# A nanobody against a TraR/DksA family regulator

Target, a TraR/DksA family transcriptional regulator from Roseateles: MDTSTNSQLASLRQSLESRLSALQAELLAAQRARGAAQDEPEAGDTKDLADRLQHDELDEAQVHRELGAMAAIEAALRRVDDGSYGDCIDCGEPVGLARLQLLPAASRCAACQGLHESRWSRRSE

Starting binder, a 113-residue nanobody: QVQLQESGGGLVQAGGSLRLSCAASGNTISDLSMGWYRQAPGKEREFVAAIYITGRIKYADSVKGRFTISRDNAKNTVYLQMNSLKPEDTAVYYCASLSPDYWGQGTQVTVSS

Backbone model:
């Protein structure tokens, strides 16, 4: 086994682990900030409640995107662990090192990713 | 939802053969990339073989020439023919779809020396 190939895989694994840890920390910090706000005495008027709900609504979309990113990273790490990382899940061809360096969590080669996106974005009309 | 059930595991002497089956229900396997994985005691799960949506087949280096993956679309079943078995092939073997990510419960293969 080529030593440089093992080093590239280790670097990609480290990138995935670092990104996962950063996302986990961000979500945990947001949860702690929300918990601290819940412990403070509540103001009794409706405007204060509406302001908090509007703030939480904006964070909900962000949290959803971050959870999706975490799931993709976790799936990629499972593939590193089982030895299948870097193979396109649709066609089996290599995803490609250049693509993985930019998008370490990518599961499809560029061609299959394009087909996948076209299928889900096409209008039936 | 896809449900996957492996069968065909058991005890076999080194040099012997086994054929594992993975019966799928709930979806057609010809629309899915399907794979076999294995996990030996105290080790991480490892990739063994895959048959992709395109029909392309890949094997882990450790099993090339000895194992053959195939599918029978009429029976909605994926197979792993394992020949020239070695004690190091001892593991729980899992069938899985690659996307969406569904897993069977596993079947034990034990190869005695």
């Amino acid at each position: 086994m080529d030593t440089s190939t093992n080093s590239q895989l280790a670097s990609l694994r480290q990138s995935l682990e670092s990104r996962l840890s950063a996302l986990q920390a961000e979500l945990l910090a947001a949860q702690r900030a929300r918990g601290a706000a819940q412990d403070e005495p509540e103001a009794g008027d409706t405007k204060d409640l509406a302001d908090r709900l509007q703030h939480d609504e904006l964070d909900e979309a962000q949290v959803h995107r971050e959870l999706g990113a975490m799931a993709a990273i976790e799936a990629a790490l499972r593939r590193v662990d089982d030895g299948s990382y870097g193979d396109c899940i649709d066609c089996g061809e290599p995803v490609g090192l250049a693509r993985l360096q930019l998008l370490p969590a990518a599961s499809r080669c560029a061609a299959c990713q394009g087909l996948h996106e076209s299928r889900w974005s096409r209008r039936s009309e | 939802q896809v449900q996957l059930q492996e069968s065909g595991g058991g005890l076999v002497q080194a040099g012997g053969s086994l054929r594992l089956s993975c019966a799928a229900s709930g979806n057609t396997i010809s629309d899915l990339s399907m794979g076999w994985y294995r996990q030996a005691p105290g080790k991480e799960r490892e990739f063994v073989a895959a048959i992709y949506i395109t029909g392309r087949i890949k094997y882990a280096d450790s099993v090339k020439g000895r194992f053959t993956i195939s599918r029978d679309n009429a029976k909605n079943t994926v197979y792993l023919q394992m020949n020239s078995l070695k004690p190091e092939d001892t593991a729980v073997y899992y069938c899985a779809s690659l996307s969406p990510d569904y897993w069977g419960q596993g079947t034990q293969v034990t190869v005695s020396s």

The site on the target has a helical part, which includes Arg78, Asp81 and Asp82, and a loop part, which includes Ser84, the stretch from Asp87 to Glu93, and Arg108. The binder meets it with all three complementarity-determining regions (CDRs) and with the framework residues Tyr37, Glu44 and Phe47. Residues are numbered sequentially along each chain, not by an antibody convention.

Every structure and every verdict on binding here is a prediction from a modelled interface, not a measurement. Each variant is made from the best design so far, called the template, and is compared with it.

## CDR2 and its neighbours along the target loop

The first replacement is R56K. In the template, the binder's Arg56 lies against the target's Glu93 and forms a salt bridge with it. For R56K, predicted binding to the target is about steady. Lys56 keeps the bridge and also touches the target's Gly92, which suggests that either positive side chain can serve here. The starting design remains the template.

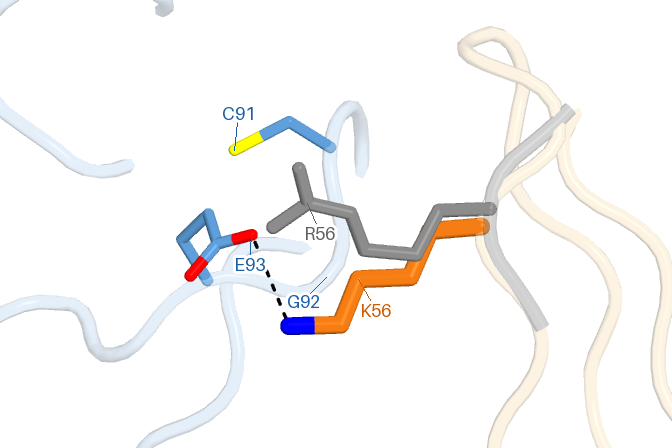
R56K beside the target's Cys91, Gly92 and Glu93, with the old side chain in gray, the new one in orange and target residues in blue. The close-ups each come from a single predicted structure, whose polar contacts are dashed; only those that persist from model to model count as bonds in the text.

R56E+K58T+L98Y changes Arg56 again, along with Lys58, which pairs with the target's Asp87, and Leu98, which rests on the target's Ile89. If the binder undergoes these replacements, its complex is expected to form far less readily. The model finds no reliable placement for the variant, so there are no new contacts to read. A likely cause is that two positive charges facing acidic residues are gone, one of them reversed, although the bulkier Tyr98 may contribute.

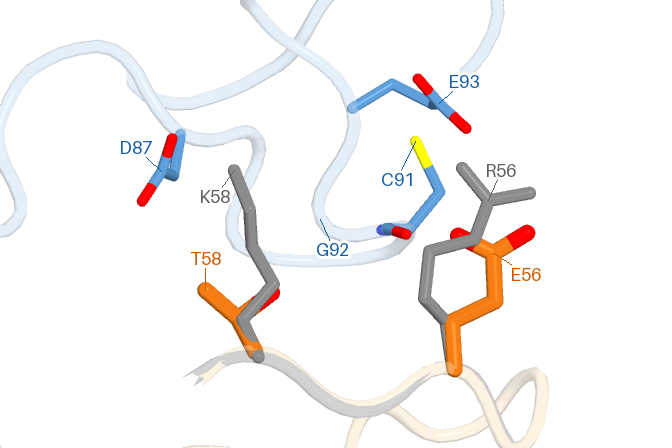
R56E and K58T overlaid on the template's pose, with the target's Asp87, Cys91, Gly92 and Glu93.

S33R+S99N+D101E alters a different set of polar contacts. The binder's Ser33 hydrogen-bonds to the backbone of the target's Ile89, Ser99 touches Ile89 and hydrogen-bonds to the target's Arg108, and Asp101 pairs with the target's Arg78. For this variant, the modelled strength of binding shrinks sharply, and no dependable bound arrangement emerges. All three side chains grow, so crowding is plausible, but their effects cannot be separated.

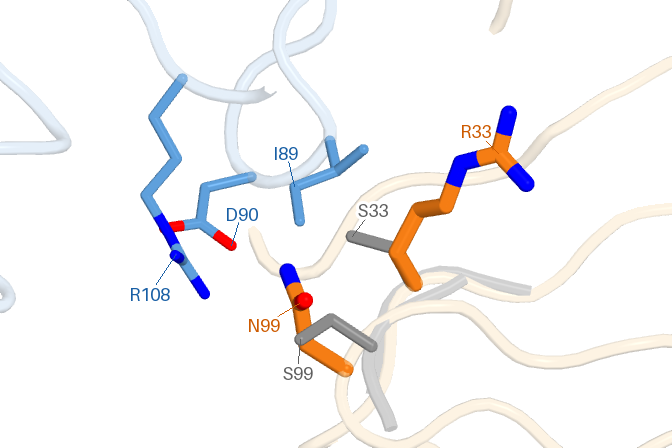
S99N and S33R overlaid on the template's pose, near the target's Ile89, Asp90 and Arg108.

I53N replaces a CDR2 residue that leans on the target's Asp90 and shares a backbone-to-backbone hydrogen bond with it. With I53N on the binder, predicted affinity roughly matches the template's. Asn53 keeps both interactions and adds a hydrogen bond to the Asp90 backbone. An added bond need not be a net gain, since a polar group gives up bonds to water to make it, and that may be the case here. The template keeps Ile53.

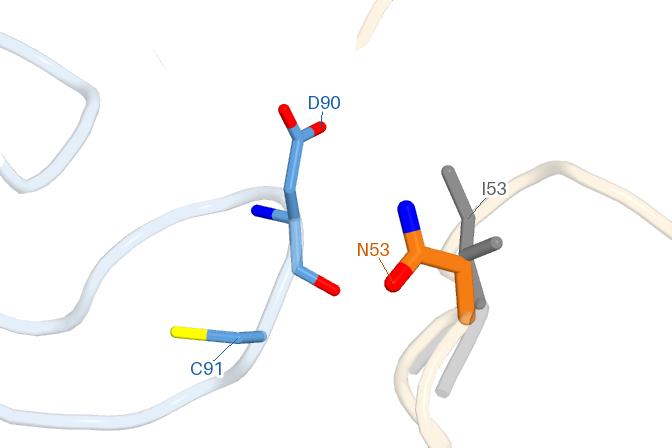
I53N next to the target's Asp90 and Cys91.

In Y52N+L98S+S99P, all the original residues touch the target's Ile89. Tyr52 also spreads across the target's Asp90, Cys91 and Gly92, while Ser99 bonds to Arg108. This combination seems to hurt predicted binding badly, leaving the binder's position unresolved. Smaller side chains at 52 and 98 probably uncover much of the loop, and proline lacks the hydroxyl of Ser99.

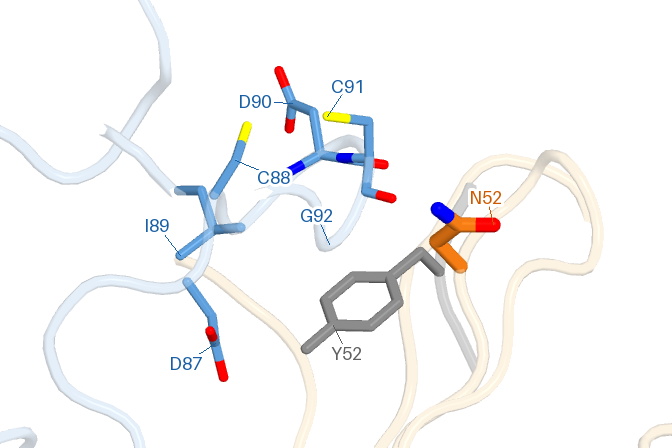
Y52N overlaid on the template's pose, along the target loop from Asp87 to Gly92.

I53M+K58W+S99R replaces the binder residues that meet the target's Asp90, Asp87, and Ile89 and Arg108, respectively. The set is expected to weaken the complex greatly, and it yields no trustworthy geometry. Charge offers a possible explanation: tryptophan cannot form a salt bridge with Asp87, and Arg99 would bring a positive charge toward Arg108.

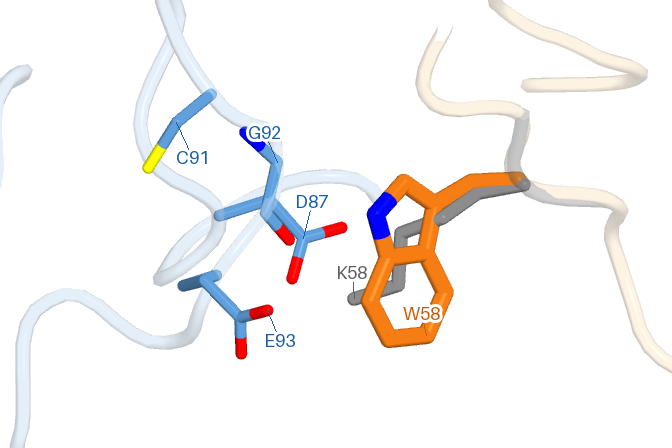
K58W overlaid on the template's pose, with the target's Asp87, Cys91, Gly92 and Glu93.

Y52Q+T54R+R56Y stays within CDR2, where Tyr52 covers the target loop, Thr54 touches its Cys91 and Arg56 pairs with its Glu93. For this variant, computed binding is much lower, with no settled fit to inspect. Loss of the ring at 52, added bulk at 54 and loss of the charge at 56 could each play a part.

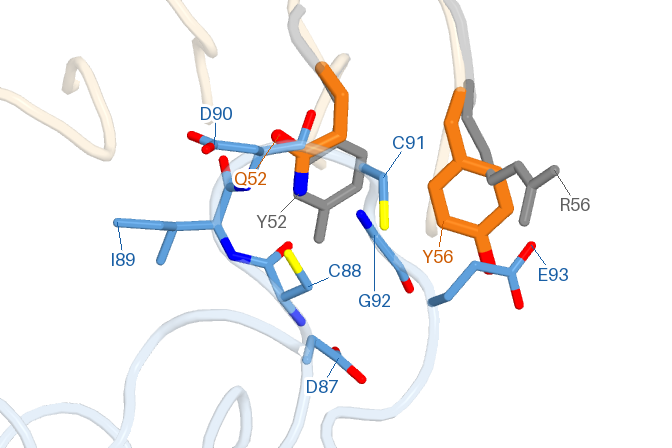
Y52Q and R56Y overlaid on the template's pose, along target residues Asp87 to Glu93.

## Around the target's Ile89 and Asp90

L32D+R56K+L98R is again made from the starting design. The binder's Leu32 has no steady contact with the target, Arg56 pairs with Glu93, and Leu98 rests on Ile89. With these replacements, the complex is predicted to form more readily, and the variant becomes the template.

Arg98 now makes a salt bridge with the target's Asp82, while Lys56 holds the bridge to Glu93 and touches Gly92. Asp32 makes no steady contact either, and the binder's Phe47 loses its contact with the target's Ser84. Since R56K alone makes little difference, the new pairing with Asp82 is the most natural explanation. An indirect effect of Asp32 cannot be excluded, however.

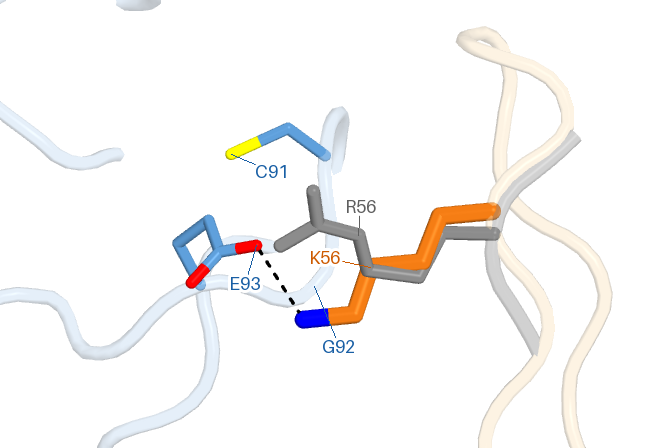
The R56K replacement within L32D+R56K+L98R, beside the target's Cys91, Gly92 and Glu93.

I53V shortens the binder side chain that lies against the target's Asp90, where the two backbones also share a hydrogen bond. For the I53V variant, the predicted strength of binding shrinks. Val53 only grazes Asp90, and the backbone bond is no longer seen. Isoleucine and asparagine both extend further than valine, so reach may matter more here than hydrophobicity. Ile53 stays.

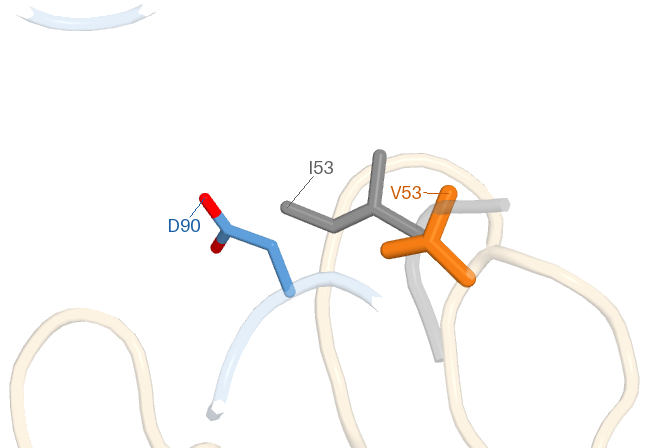
I53V beside the target's Asp90.

S33N+Y52F+D101V involves Ser33, bonded to the target's Ile89 backbone, Tyr52, lying along the target loop, and Asp101, paired with the target's Arg78. With these on the binder, modelled affinity falls far below the template's, and the new contacts are too uncertain to describe. Valine cannot keep the salt bridge, but the larger residue at 33 or the missing hydroxyl at 52 may matter as well.

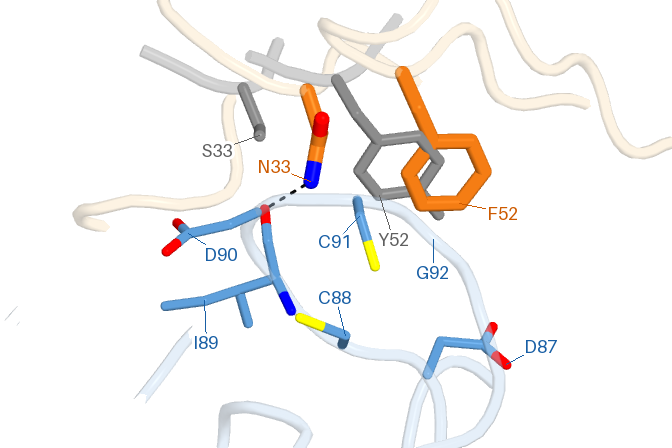
Y52F and S33N with the target loop from Asp87 to Gly92.

Y52H changes only the binder ring that spans the target's Ile89 to Gly92. This replacement seems to hurt predicted binding severely, and the binder no longer adopts a well-defined position. Here the loss can be assigned to a single residue. Histidine is aromatic but smaller and more polar, so the loop probably needs the broad face of tyrosine. This sensitivity may also contribute to the earlier losses involving position 52.

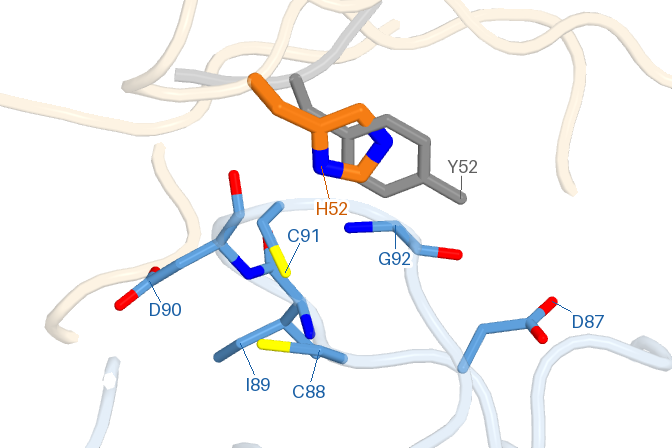
Y52H with the target loop from Asp87 to Gly92.

S33R+T54F+K58R enlarges the binder residues that contact the target's Ile89, Cys91 and Asp87, respectively. It is expected to weaken the complex substantially, and no convincing bound structure results. Arg58 preserves the positive charge, so suspicion falls more on the bulk at 33 and 54, though none of these replacements is tested alone.

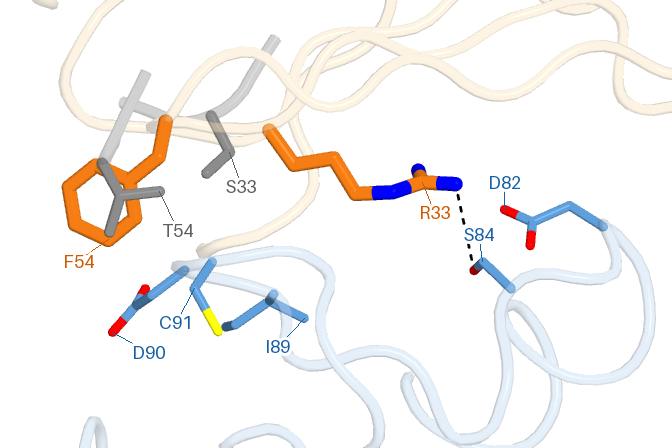
T54F and S33R with the target's Asp82, Ser84, Ile89, Asp90 and Cys91.

S33N+Y52F+D101S returns to the binder's bond with the Ile89 backbone, its ring on the loop and its bridge to Arg78. For this variant, predicted binding is far lower, again without a clear placement. Polar serine at 101 rescues the combination no better than valine does. That fits a need for negative charge there, but it equally fits harm from the shared S33N+Y52F.

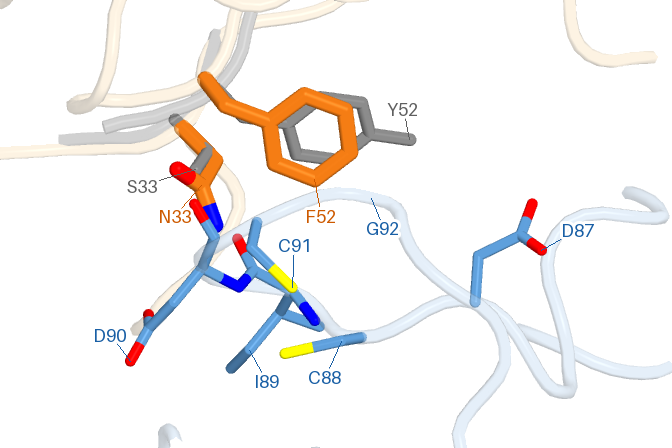
Y52F and S33N overlaid on the template's pose, along target residues Asp87 to Gly92.

## The CDR1 and CDR3 contacts

S33R+S99T+D101E changes the binder's Ser33, Ser99 and Asp101, whose target partners are the Ile89 backbone, Arg108 and Arg78. If the binder undergoes these replacements, the modelled complex forms far less readily, and its geometry cannot be trusted. Threonine keeps a hydroxyl and glutamate keeps the charge, which makes Arg33 a reasonable suspect. Still, even conservative replacements can misalign a polar contact.

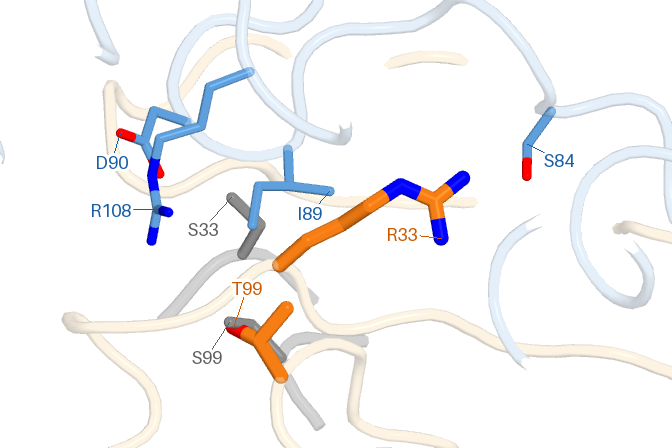
S33R and S99T near the target's Ser84, Ile89, Asp90 and Arg108.

R98K replaces the CDR3 arginine that pairs with the target's Asp82. For the R98K variant, the computed strength of binding shrinks. Lys98 makes no bridge to Asp82 and merely brushes the target's Ile89. Positive charge alone thus appears insufficient, and the longer reach and forked guanidinium group of arginine probably allow the pairing. Compare binder position 56, where the same exchange makes little difference. The template keeps Arg98.

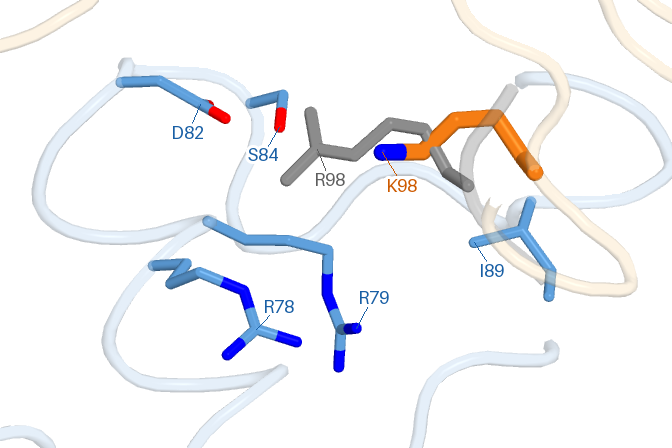
R98K among the target's Arg78, Arg79, Asp82, Ser84 and Ile89.

S33G removes the side chain of the CDR1 serine that hydrogen-bonds to the target's Ile89 backbone. With S33G on the binder, predicted affinity increases relative to the template, and the replacement is carried forward. Gly33 loses the hydrogen bond and has only faint contact with Ile89, so the contacts do not explain the gain. Extra room or backbone freedom may help its neighbours settle. That would agree with the poor predictions for every variant carrying Asn33 or Arg33, although those all include other replacements.

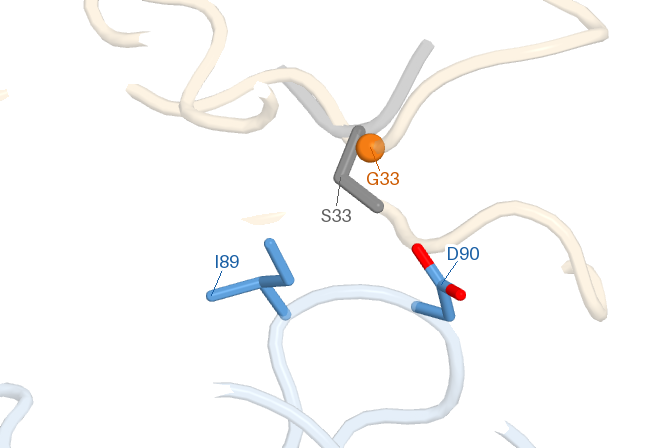
S33G beside the target's Ile89 and Asp90.

## The interface as a whole

The best design overall carries L32D+S33G+R56K+L98R: QVQLQESGGGLVQAGGSLRLSCAASGNTISDDGMGWYRQAPGKEREFVAAIYITGKIKYADSVKGRFTISRDNAKNTVYLQMNSLKPEDTAVYYCASRSPDYWGQGTQVTVSS

It is predicted to bind far better than the starting design, and its interface is modelled with moderate confidence.

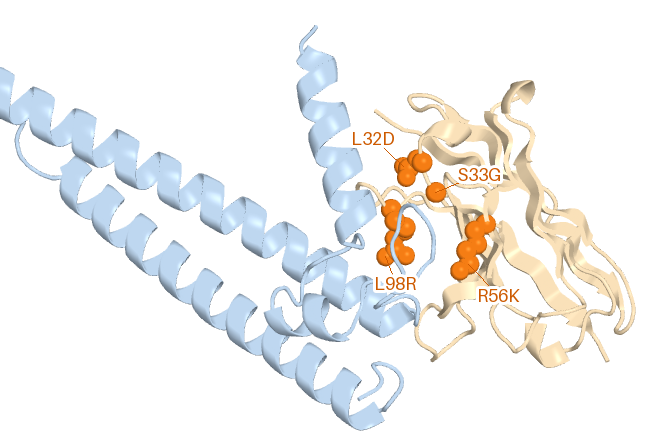
The whole final complex, with the target in pale blue, the binder in pale orange and the side chains that differ from the start as orange spheres.

The predictions favor a binder that covers the target loop from Ile89 to Gly92 and matches the charges around it. Tyr52 supplies the broad cover, with Thr54 beside it on Cys91. Position 53 accepts isoleucine or asparagine, both of which preserve the backbone bond to Asp90. At position 33, glycine is preferred to serine.

Toward the target's acidic residues, the favored binder offers lysine or arginine at 56 for Glu93, lysine at 58 for Asp87, and arginine at 98 for Asp82. In the final model, Arg98 also lies against Ile89, and the framework's Tyr37 and the backbone of Phe47 help hold Asp82. Toward the target's basic residues, it offers Ser99 for Arg108 and Asp101 for Arg78. The case for keeping Thr54, Lys58, Ser99 and Asp101 is less direct, because they are only ever replaced in combinations.

The predictions argue most directly against histidine at 52, valine at 53 and lysine at 98. They also disfavor combinations that add bulk at 33, 54 or 99, or that remove or reverse the paired charges.